# Designing a nanobody against an archaeal DUF3795 domain-containing protein

Target: MKAPSVRMAACGLDCQTCSLRTFPFDSEAAEEALSWYRKQGWLEEGEGVEEAVVKGLYCKGCHGPRNEHWSPDCWILACCVDARNLDTCTECREFPCKRLLDWSEGNEAYSQALRNLHSISKDFAGREY

Starting nanobody, numbered sequentially along the chain: QVQLQESGGGLVQAGGSLRLSCATSTHMFGFINQAWFRQAPGKEREFVAVLNWNGGSTDYANSVKNRFTISRDNAKNTVYLQMNSLKPEDTAVYYCAAGPPNINYKKKPEYLNWGQGTQVTVSS

Folding the sequences together gives this model.
Amino acid sequence: MKAPSVRMAACGLDCQTCSLRTFPFDSEAAEEALSWYRKQGWLEEGEGVEEAVVKGLYCKGCHGPRNEHWSPDCWILACCVDARNLDTCTECREFPCKRLLDWSEGNEAYSQALRNLHSISKDFAGREY
Amino acid sequence: QVQLQESGGGLVQAGGSLRLSCATSTHMFGFINQAWFRQAPGKEREFVAVLNWNGGSTDYANSVKNRFTISRDNAKNTVYLQMNSLKPEDTAVYYCAAGPPNINYKKKPEYLNWGQGTQVTVSS
């Protein structure tokens, strides 16, 4: 069974291919996610996909149920989705805001997330904005 | 298994400063919360500070707020606890901890991975 399609994360991370979301539906994602859970000690050697899901070790994306998100207390989720009712930060008139820029400089994955947001932003061309 | 290794503990006089480090053997900084706890003799282990997996949010126990700062160096896979204005009451074994951000550690503490601990002793 295929993973349900999802929108991009509010911060620009690629939830479509994230193994924390896709592992119940894709065997390569399962190998990756379950191996990591076992290294953390959250999953026993004899436990598999069903046990990981029952334990809540999964994510349904920024636009899924909050209690099924990997990080329900994420500040980007609280600001973008909860307070402003936006799909991604590109819809915010302050985009890209200082807090988001500072966050994106923290590592390459976050920098790539910001580049993903720019690639879909109508203001990216730099014309009237 | 995940390995959390604390260092930087020691003996320090009241009013002094100390920085604890917690190194990890995996690339866990992208998807876990990292925290510090402490345990004084004869007392239960108590929360000190937590850093959200995306690096944007911190929280502190009231007893250490404005004196302690949790931070992270992603390039070194290391989390720090900067402890300033130390008091004798801060004497404890300090433990680095890590766990999934969507698990309430008070209800399900078994999801926290723990380091071995490092002793901090604050003399007057």
């Amino acid at each position: 069974m295929k993973a349900p399609s999802v929108r991009m994360a509010a911060c620009g991370l690629d939830c479509q291919t994230c193994s924390l979301r896709t592992f119940p539906f894709d065997s390569e994602a399962a190998e990756e996610a379950l191996s990591w859970y076992r290294k953390q000690g959250w999953l026993e050697e004899g436990e598999g996909v069903e046990e990981a899901v029952v334990k809540g070790l999964y994510c349904k994306g920024c636009h899924g149920p909050r209690n099924e998100h990997w990080s329900p207390d994420c500040w980007i989720l609280a600001c973008c989705v909860d307070a402003r009712n936006l799909d991604t930060c590109t819809e915010c008139r302050e985009f890209p805001c200082k807090r988001l820029l500072d966050w994106s400089e923290g590592n390459e994955a976050y920098s790539q997330a910001l580049r993903n947001l720019h690639s879909i932003s109508k203001d990216f061309a730099g014309r009237e904005y | 298994q995940v390995q959390l290794q604390e260092s930087g503990g020691g003996l320090v006089q009241a009013g002094g400063s100390l920085r604890l480090s917690c190194a990890t053997s995996t690339h866990m900084f992208g998807f876990i919360n990292q925290a510090w706890f402490r345990q004084a003799p004869g007392k239960e282990r108590e929360f000190v500070a937590v850093l959200n997996w995306n690096g944007g949010s911190t929280d502190y126990a009231n007893s250490v707020k404005n004196r302690f700062t949790i931070s992270r160096d992603n390039a070194k896979n290391t989390v720090y606890l900067q402890m300033n204005s130390l008091k004798p009451e801060d004497t404890a074994v300090y433990y680095c901890a890590a766990g999934p951000p969507n698990i309430n550690y008070k209800k399900k503490p078994e999801y926290l991975n723990w380091g071995q601990g490092t002793q901090v002793t604050v003399s007057s």

All structures and changes in binding here come from computation, not experiment.

## Design 1: G30P/N52R/N102R

What follows from one mutation in each of the nanobody's binding loops, CDR1, CDR2 and CDR3?

Result: Computed binding goes down sharply, with no reliable pose. Originally, N52 hydrogen-bonds to target S71 and D73, N102 to target G56 and W70, and G30 grazes target Y110. This design alone cannot assign blame.

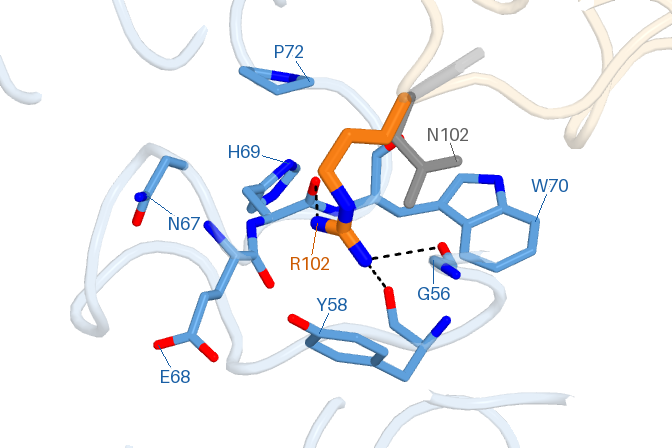
N102R near target G56, H69 and W70, with old side chains gray, new ones orange and target residues blue. Here and below, any dashes link polar atoms that lie close in one sampled model; the text goes by what most predictions agree on, which may be fewer bonds.

## Design 2: N52R/W53Q/N54A

How does rewriting three consecutive CDR2 residues fare?

Result: It scores far below the start and cannot be placed reliably. Besides N52's hydrogen bonds, it puts at risk W53's packing against target S71 and Y110, and N54's against target C74.

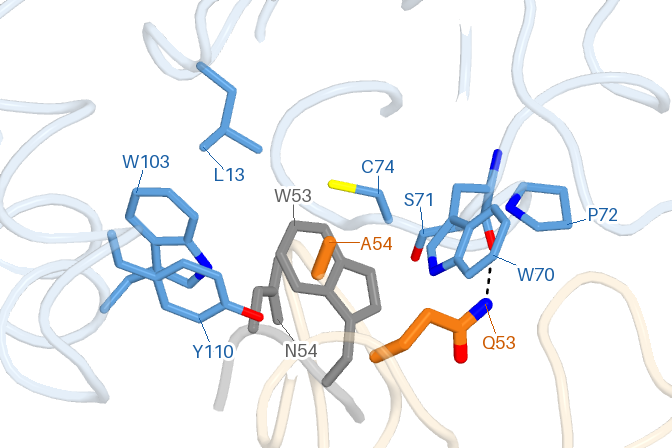
W53Q/N54A near target S71, C74, W103 and Y110.

## Design 3: N52R

What does N52R do alone?

Result: It is predicted to be very harmful, again leaving the pose uncertain. Arginine could complement target D73 in charge, but is probably too long for asparagine's place beside it. This mutation could account for both earlier losses.

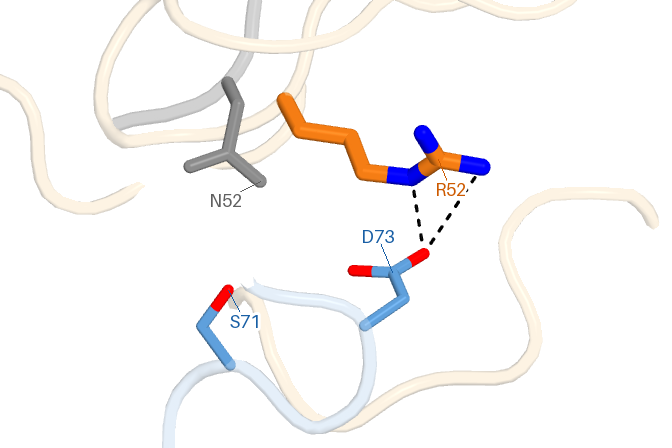
N52R near target S71 and D73.

## Design 4: G55S

Can CDR2 take serine in place of this glycine?

Result: The design ranks far lower, without a dependable pose, so the start remains the best design so far. G55 has no stable target contact to lose. Glycine's flexibility may matter in this version of the loop.

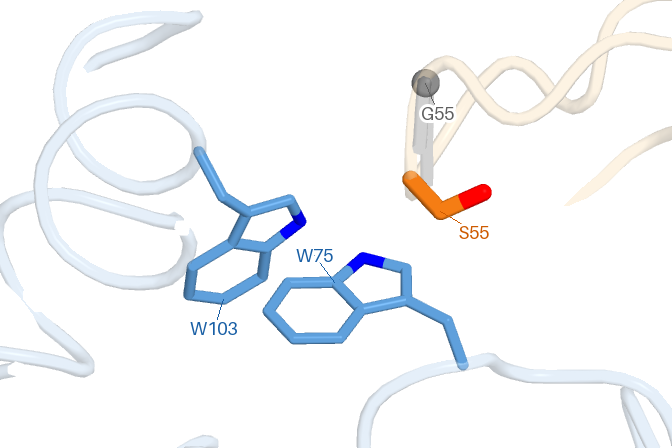
G55S overlaid on the earlier pose, near target W75 and W103.

## Design 5: G30P/G56E/Y111I

What about proline in CDR1, glutamate in CDR2 and isoleucine in CDR3?

Result: This scores above the start and becomes the best design so far. Binder G56 offered target R99 a backbone hydrogen bond; E56 forms a salt bridge with it and rests against target W75. I111 keeps tyrosine's packing on target W42 but loses the backbone bond there and the contact with target K55. P30 only brushes the target. The charge pairing plausibly helps, but no mutation is isolated.

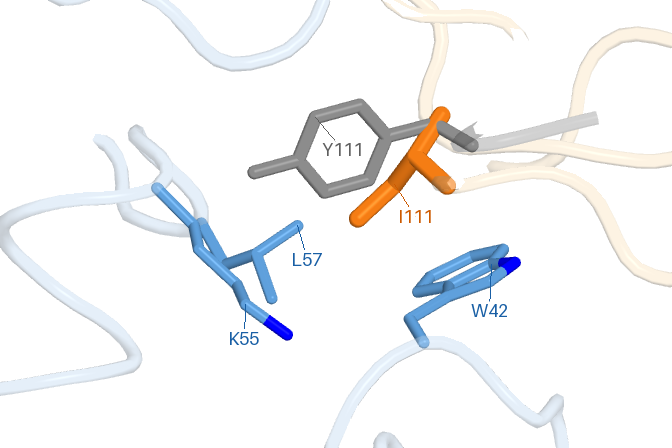
Y111I near target W42, K55 and L57.

## Design 6: N102R

How does this CDR3 arginine fare when added to design 5?

Result: Computed binding goes down. R102 keeps asparagine's hydrogen bonds and adds others to the backbone of target N67 and H69. However, F31 loses its packing on target L13 and W70, and I111 on target W42. Those losses may outweigh the gains.

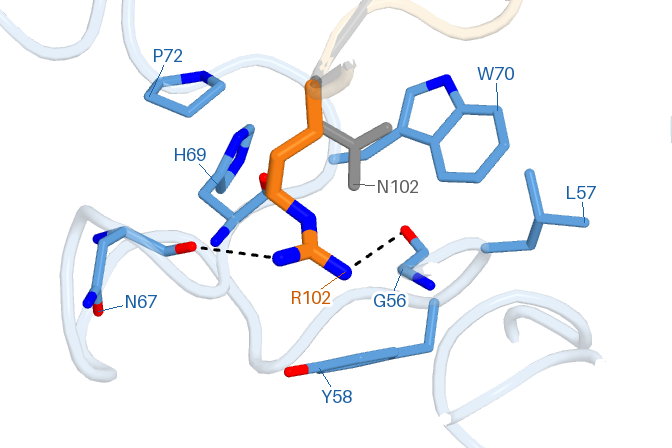
N102R near target G56, N67, H69 and W70.

## Design 7: I103F

Does an aromatic ring at this CDR3 position matter?

Result: It is predicted to be harmless, with no clear gain, and is not kept. I103 skims target K55 and G56, while F103 lies against target G56 and L57. Closer contact need not improve a design.

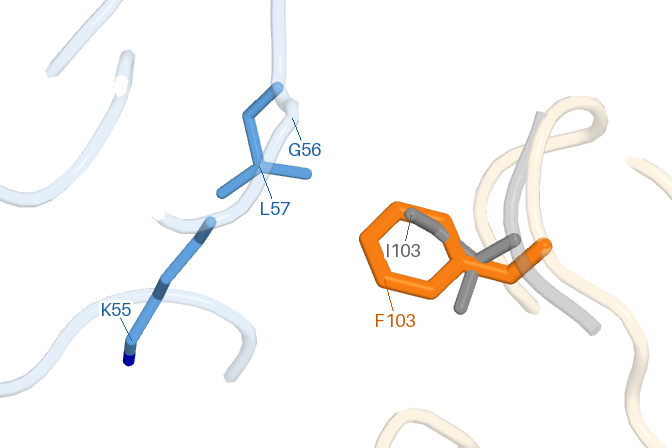
I103F near target K55, G56 and L57.

## Design 8: K106R

What does exchanging one positive CDR3 residue for another do?

Result: The ranking is about unchanged, and design 5 stays. Neither side chain holds a contact with the target, which fits the neutral outcome.

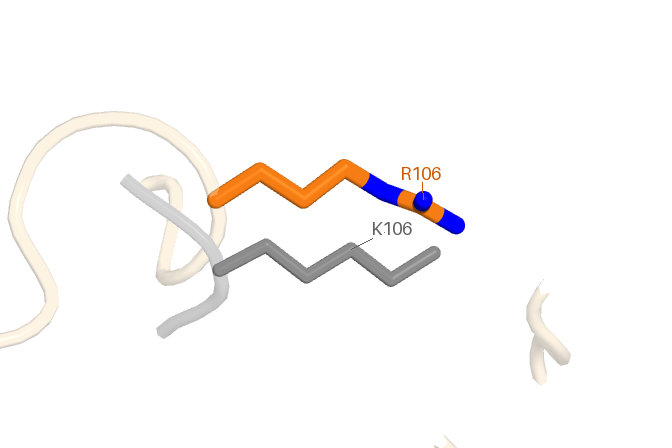
K106R, with no target residue close enough to draw.

## Design 9: G99D/P100K/P101H

Can this stretch of CDR3 take polar side chains?

Result: Computed binding drops steeply, and no trustworthy pose emerges. G99 sits lightly against target W42, P100 against target W42, L57 and W70, and P101 against target W70 and S71. The prolines probably both stiffen the loop and suit this largely hydrophobic surface.

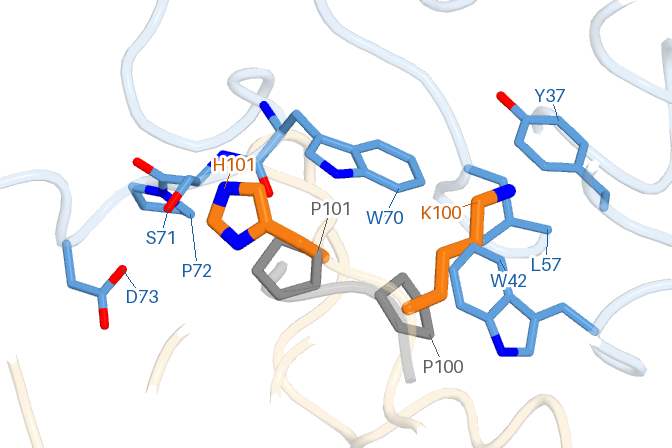
P100K/P101H overlaid on the earlier pose, near target W42, L57 and W70.

## Design 10: N54A/G55S/K106R

What happens when these previously tried mutations are combined in design 5?

Result: The combination ranks higher and is carried forward. N54 made only glancing contacts; A54 nestles against target C74 and forms a backbone hydrogen bond with target W75. S55 hydrogen-bonds to target D73, while R106 stays out of contact. CDR1 gains packing, although W53 lets go of target S71. Since G55S was harmful in the starting design, its effect seems to depend on its neighbours, perhaps the smaller A54.

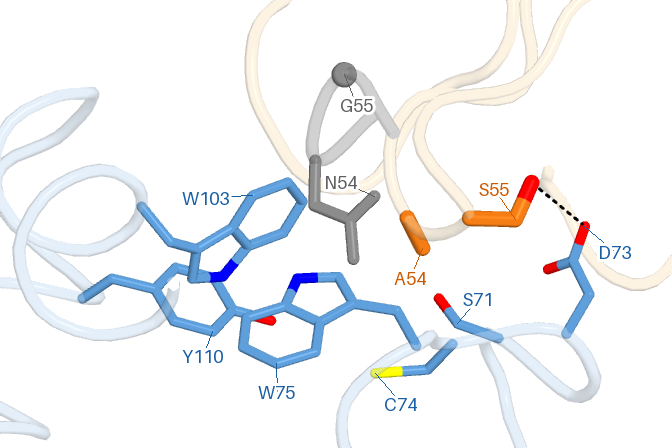
N54A/G55S near target D73, C74 and W75.

## Design 11: F29W/P30H/I111T

What do larger CDR1 rings and a CDR3 threonine bring?

Result: The design scores far below design 10. W29 loses phenylalanine's contact with target G106, and H30 loses proline's with target N107, despite gaining a backbone bond to target Y110. T111 trades packing on target K55 for a backbone bond to target W42. The new bonds apparently fail to repay the lost packing.

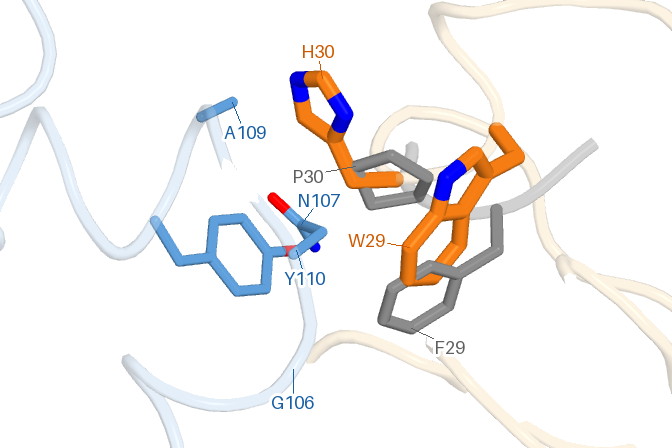
F29W/P30H near target G106, N107 and Y110.

## Design 12: W53Y/E56Q/N113W

How do two CDR2 mutations fare alongside a CDR3 tryptophan?

Result: Together they are predicted to be very harmful, and the pose is unresolved. Q56 lacks the charge that pairs with target R99, and W113 replaces a side chain hydrogen-bonded to the backbone of target Q40. Either could matter, as could Y53, although W53 has no lasting contact in design 10.

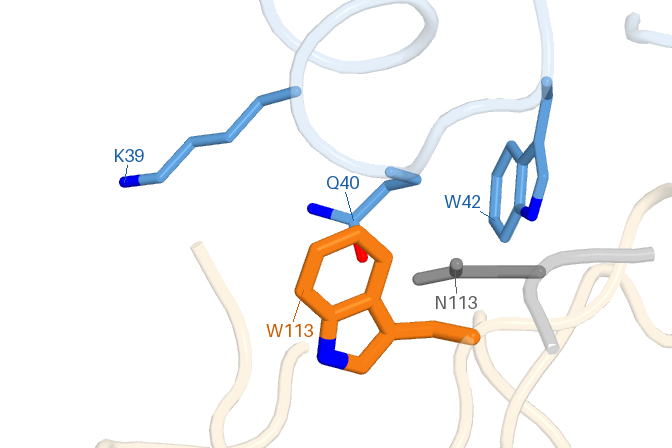
N113W near target K39, Q40 and W42.

## Design 13: N52L/S55G/L112E

What if CDR2 gains leucine and regains glycine, while CDR3 gains glutamate?

Result: This ranks much lower, with no convincing placement. Glycine removes serine's hydrogen bond to target D73, and leucine puts a nonpolar group near that acid, both plausible costs. L112 has no regular target contact to explain its part.

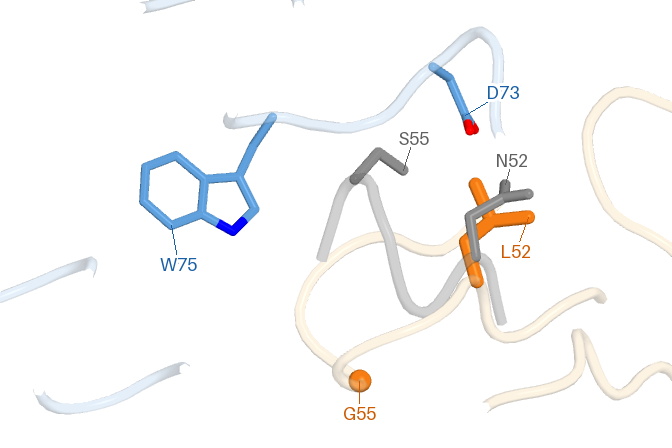
N52L/S55G overlaid on the earlier pose, near target D73 and W75.

## Design 14: F31Y/A98F/I103S

What comes of adding a hydroxyl in CDR1 and resizing two CDR3 residues?

Result: Computed binding goes down a long way. Y31 keeps the backbone bond to target W70 but loses packing on target A109 and Y110. F98 packs against target W42 in place of alanine's backbone bond, and S103 loses a faint contact. F29 and I32 also lose contacts, suggesting that CDR1 is displaced.

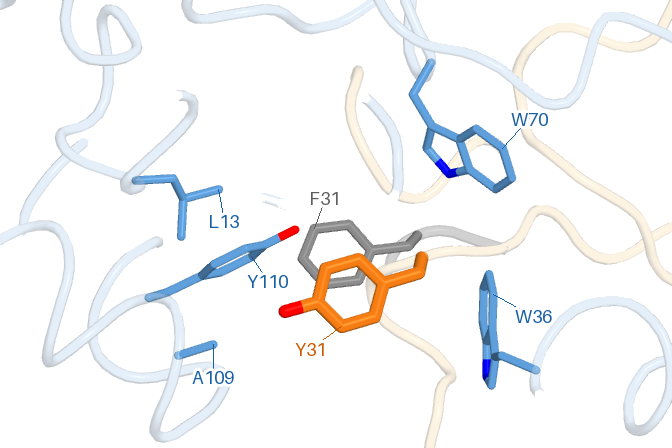
F31Y near target W70, A109 and Y110.

## Design 15: P101Y/I103N/L112F

How does CDR3 respond to two aromatics and an asparagine?

Result: It scores far below design 10, and its position is uncertain. P101 rests against target W70, whereas I103 and L112 contribute little or no contact. Losing the proline is therefore the leading suspect, though it is not tested alone.

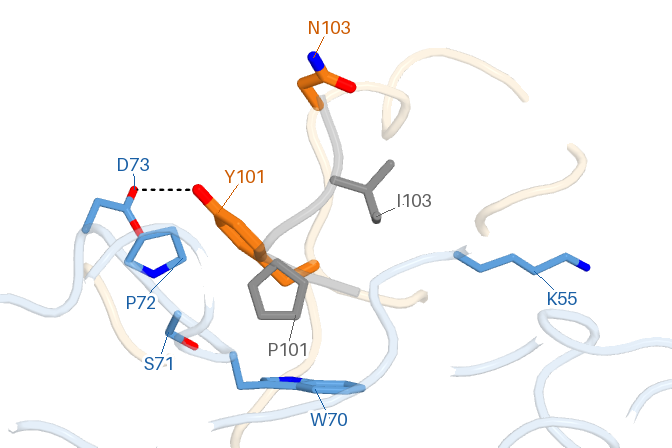
P101Y/I103N overlaid on the earlier pose, near target K55, W70 and P72.

## Design 16: N102R

What does this arginine do when added to design 10?

Result: It is predicted to be helpful, giving a new best design so far. Asparagine hydrogen-bonded to target G56 and W70. Arginine gives up the W70 bond but reaches the backbone of target G56, Y58, N67 and H69, whose carbonyls suit its hydrogen-bond donors. F31 now gains packing on target W70, the opposite of design 6, and W53 regains its bond to target S71. The remodelled CDR2 may let these contacts coexist.

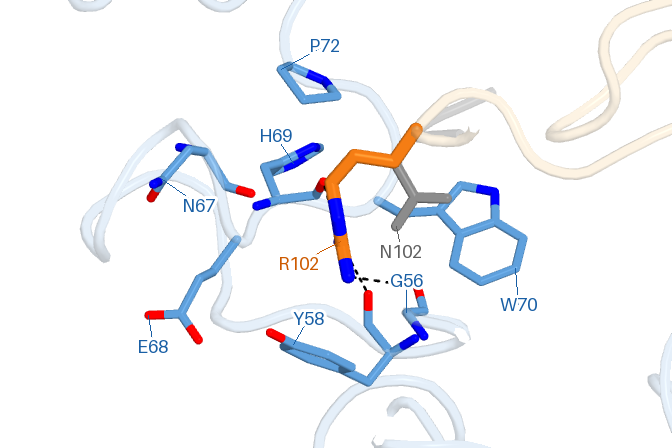
N102R near target G56, Y58, N67 and H69.

## Design 17: I111Y

What happens when the original tyrosine returns to CDR3?

Result: The design ranks far below design 16 and has no credible pose. I111 fits against target W42, K55 and L57. Tyrosine was accommodated at the start, so its bulk may conflict specifically with the revised interface.

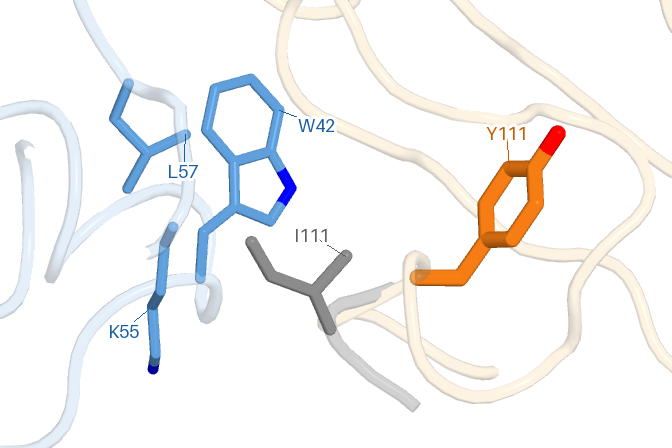
I111Y overlaid on the earlier pose, near target W42, K55 and L57.

## Design 18: A54V

Can this CDR2 position take a branched side chain?

Result: Computed binding falls sharply. Valine still touches target C74 but loses alanine's backbone bond to target W75. It also contacts target S71, from which W53 disengages, suggesting crowding.

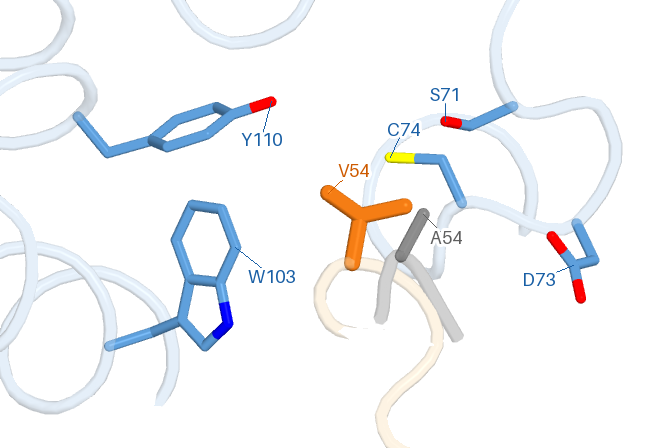
A54V near target S71, D73 and C74.

## What this target wants

Design 16 is the overall best, scoring far above the start with a confidently modelled interface. It carries G30P/N54A/G55S/G56E/N102R/K106R/Y111I.

Final sequence: QVQLQESGGGLVQAGGSLRLSCATSTHMFPFINQAWFRQAPGKEREFVAVLNWASESTDYANSVKNRFTISRDNAKNTVYLQMNSLKPEDTAVYYCAAGPPRINYRKKPEILNWGQGTQVTVSS

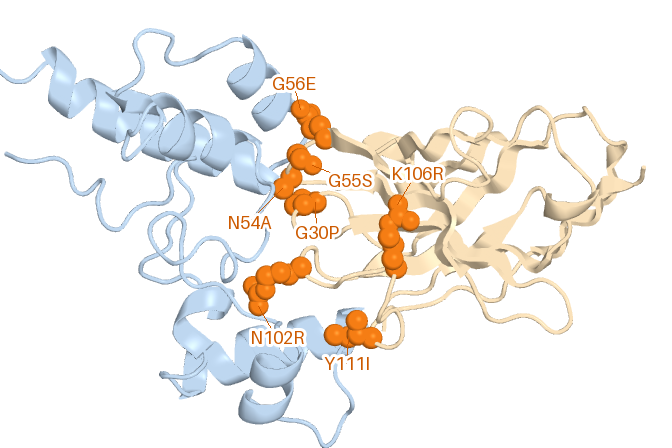
The final complex, with the target pale blue, the binder pale orange and mutated side chains as orange spheres.

The predictions favor hydrophobic packing around target W36, W42, L57 and W70, supplied by binder F31, I32, P100, P101 and I111, with F29 and P30 against target N107.

In CDR2, they favor aromatic W53 against target S71 and Y110, small A54 beside target C74, S55's hydroxyl at target D73, and acidic E56 opposite target R99. In CDR3, R102 and N113 donate hydrogen bonds to the target backbone. Several of these preferences rest on combined mutations, and S55 and R102 help or fit only in some backgrounds.

The predictions argue against arginine at binder position 52, valine at 54, tyrosine at 111 in the final design and, less certainly, replacing the CDR3 prolines.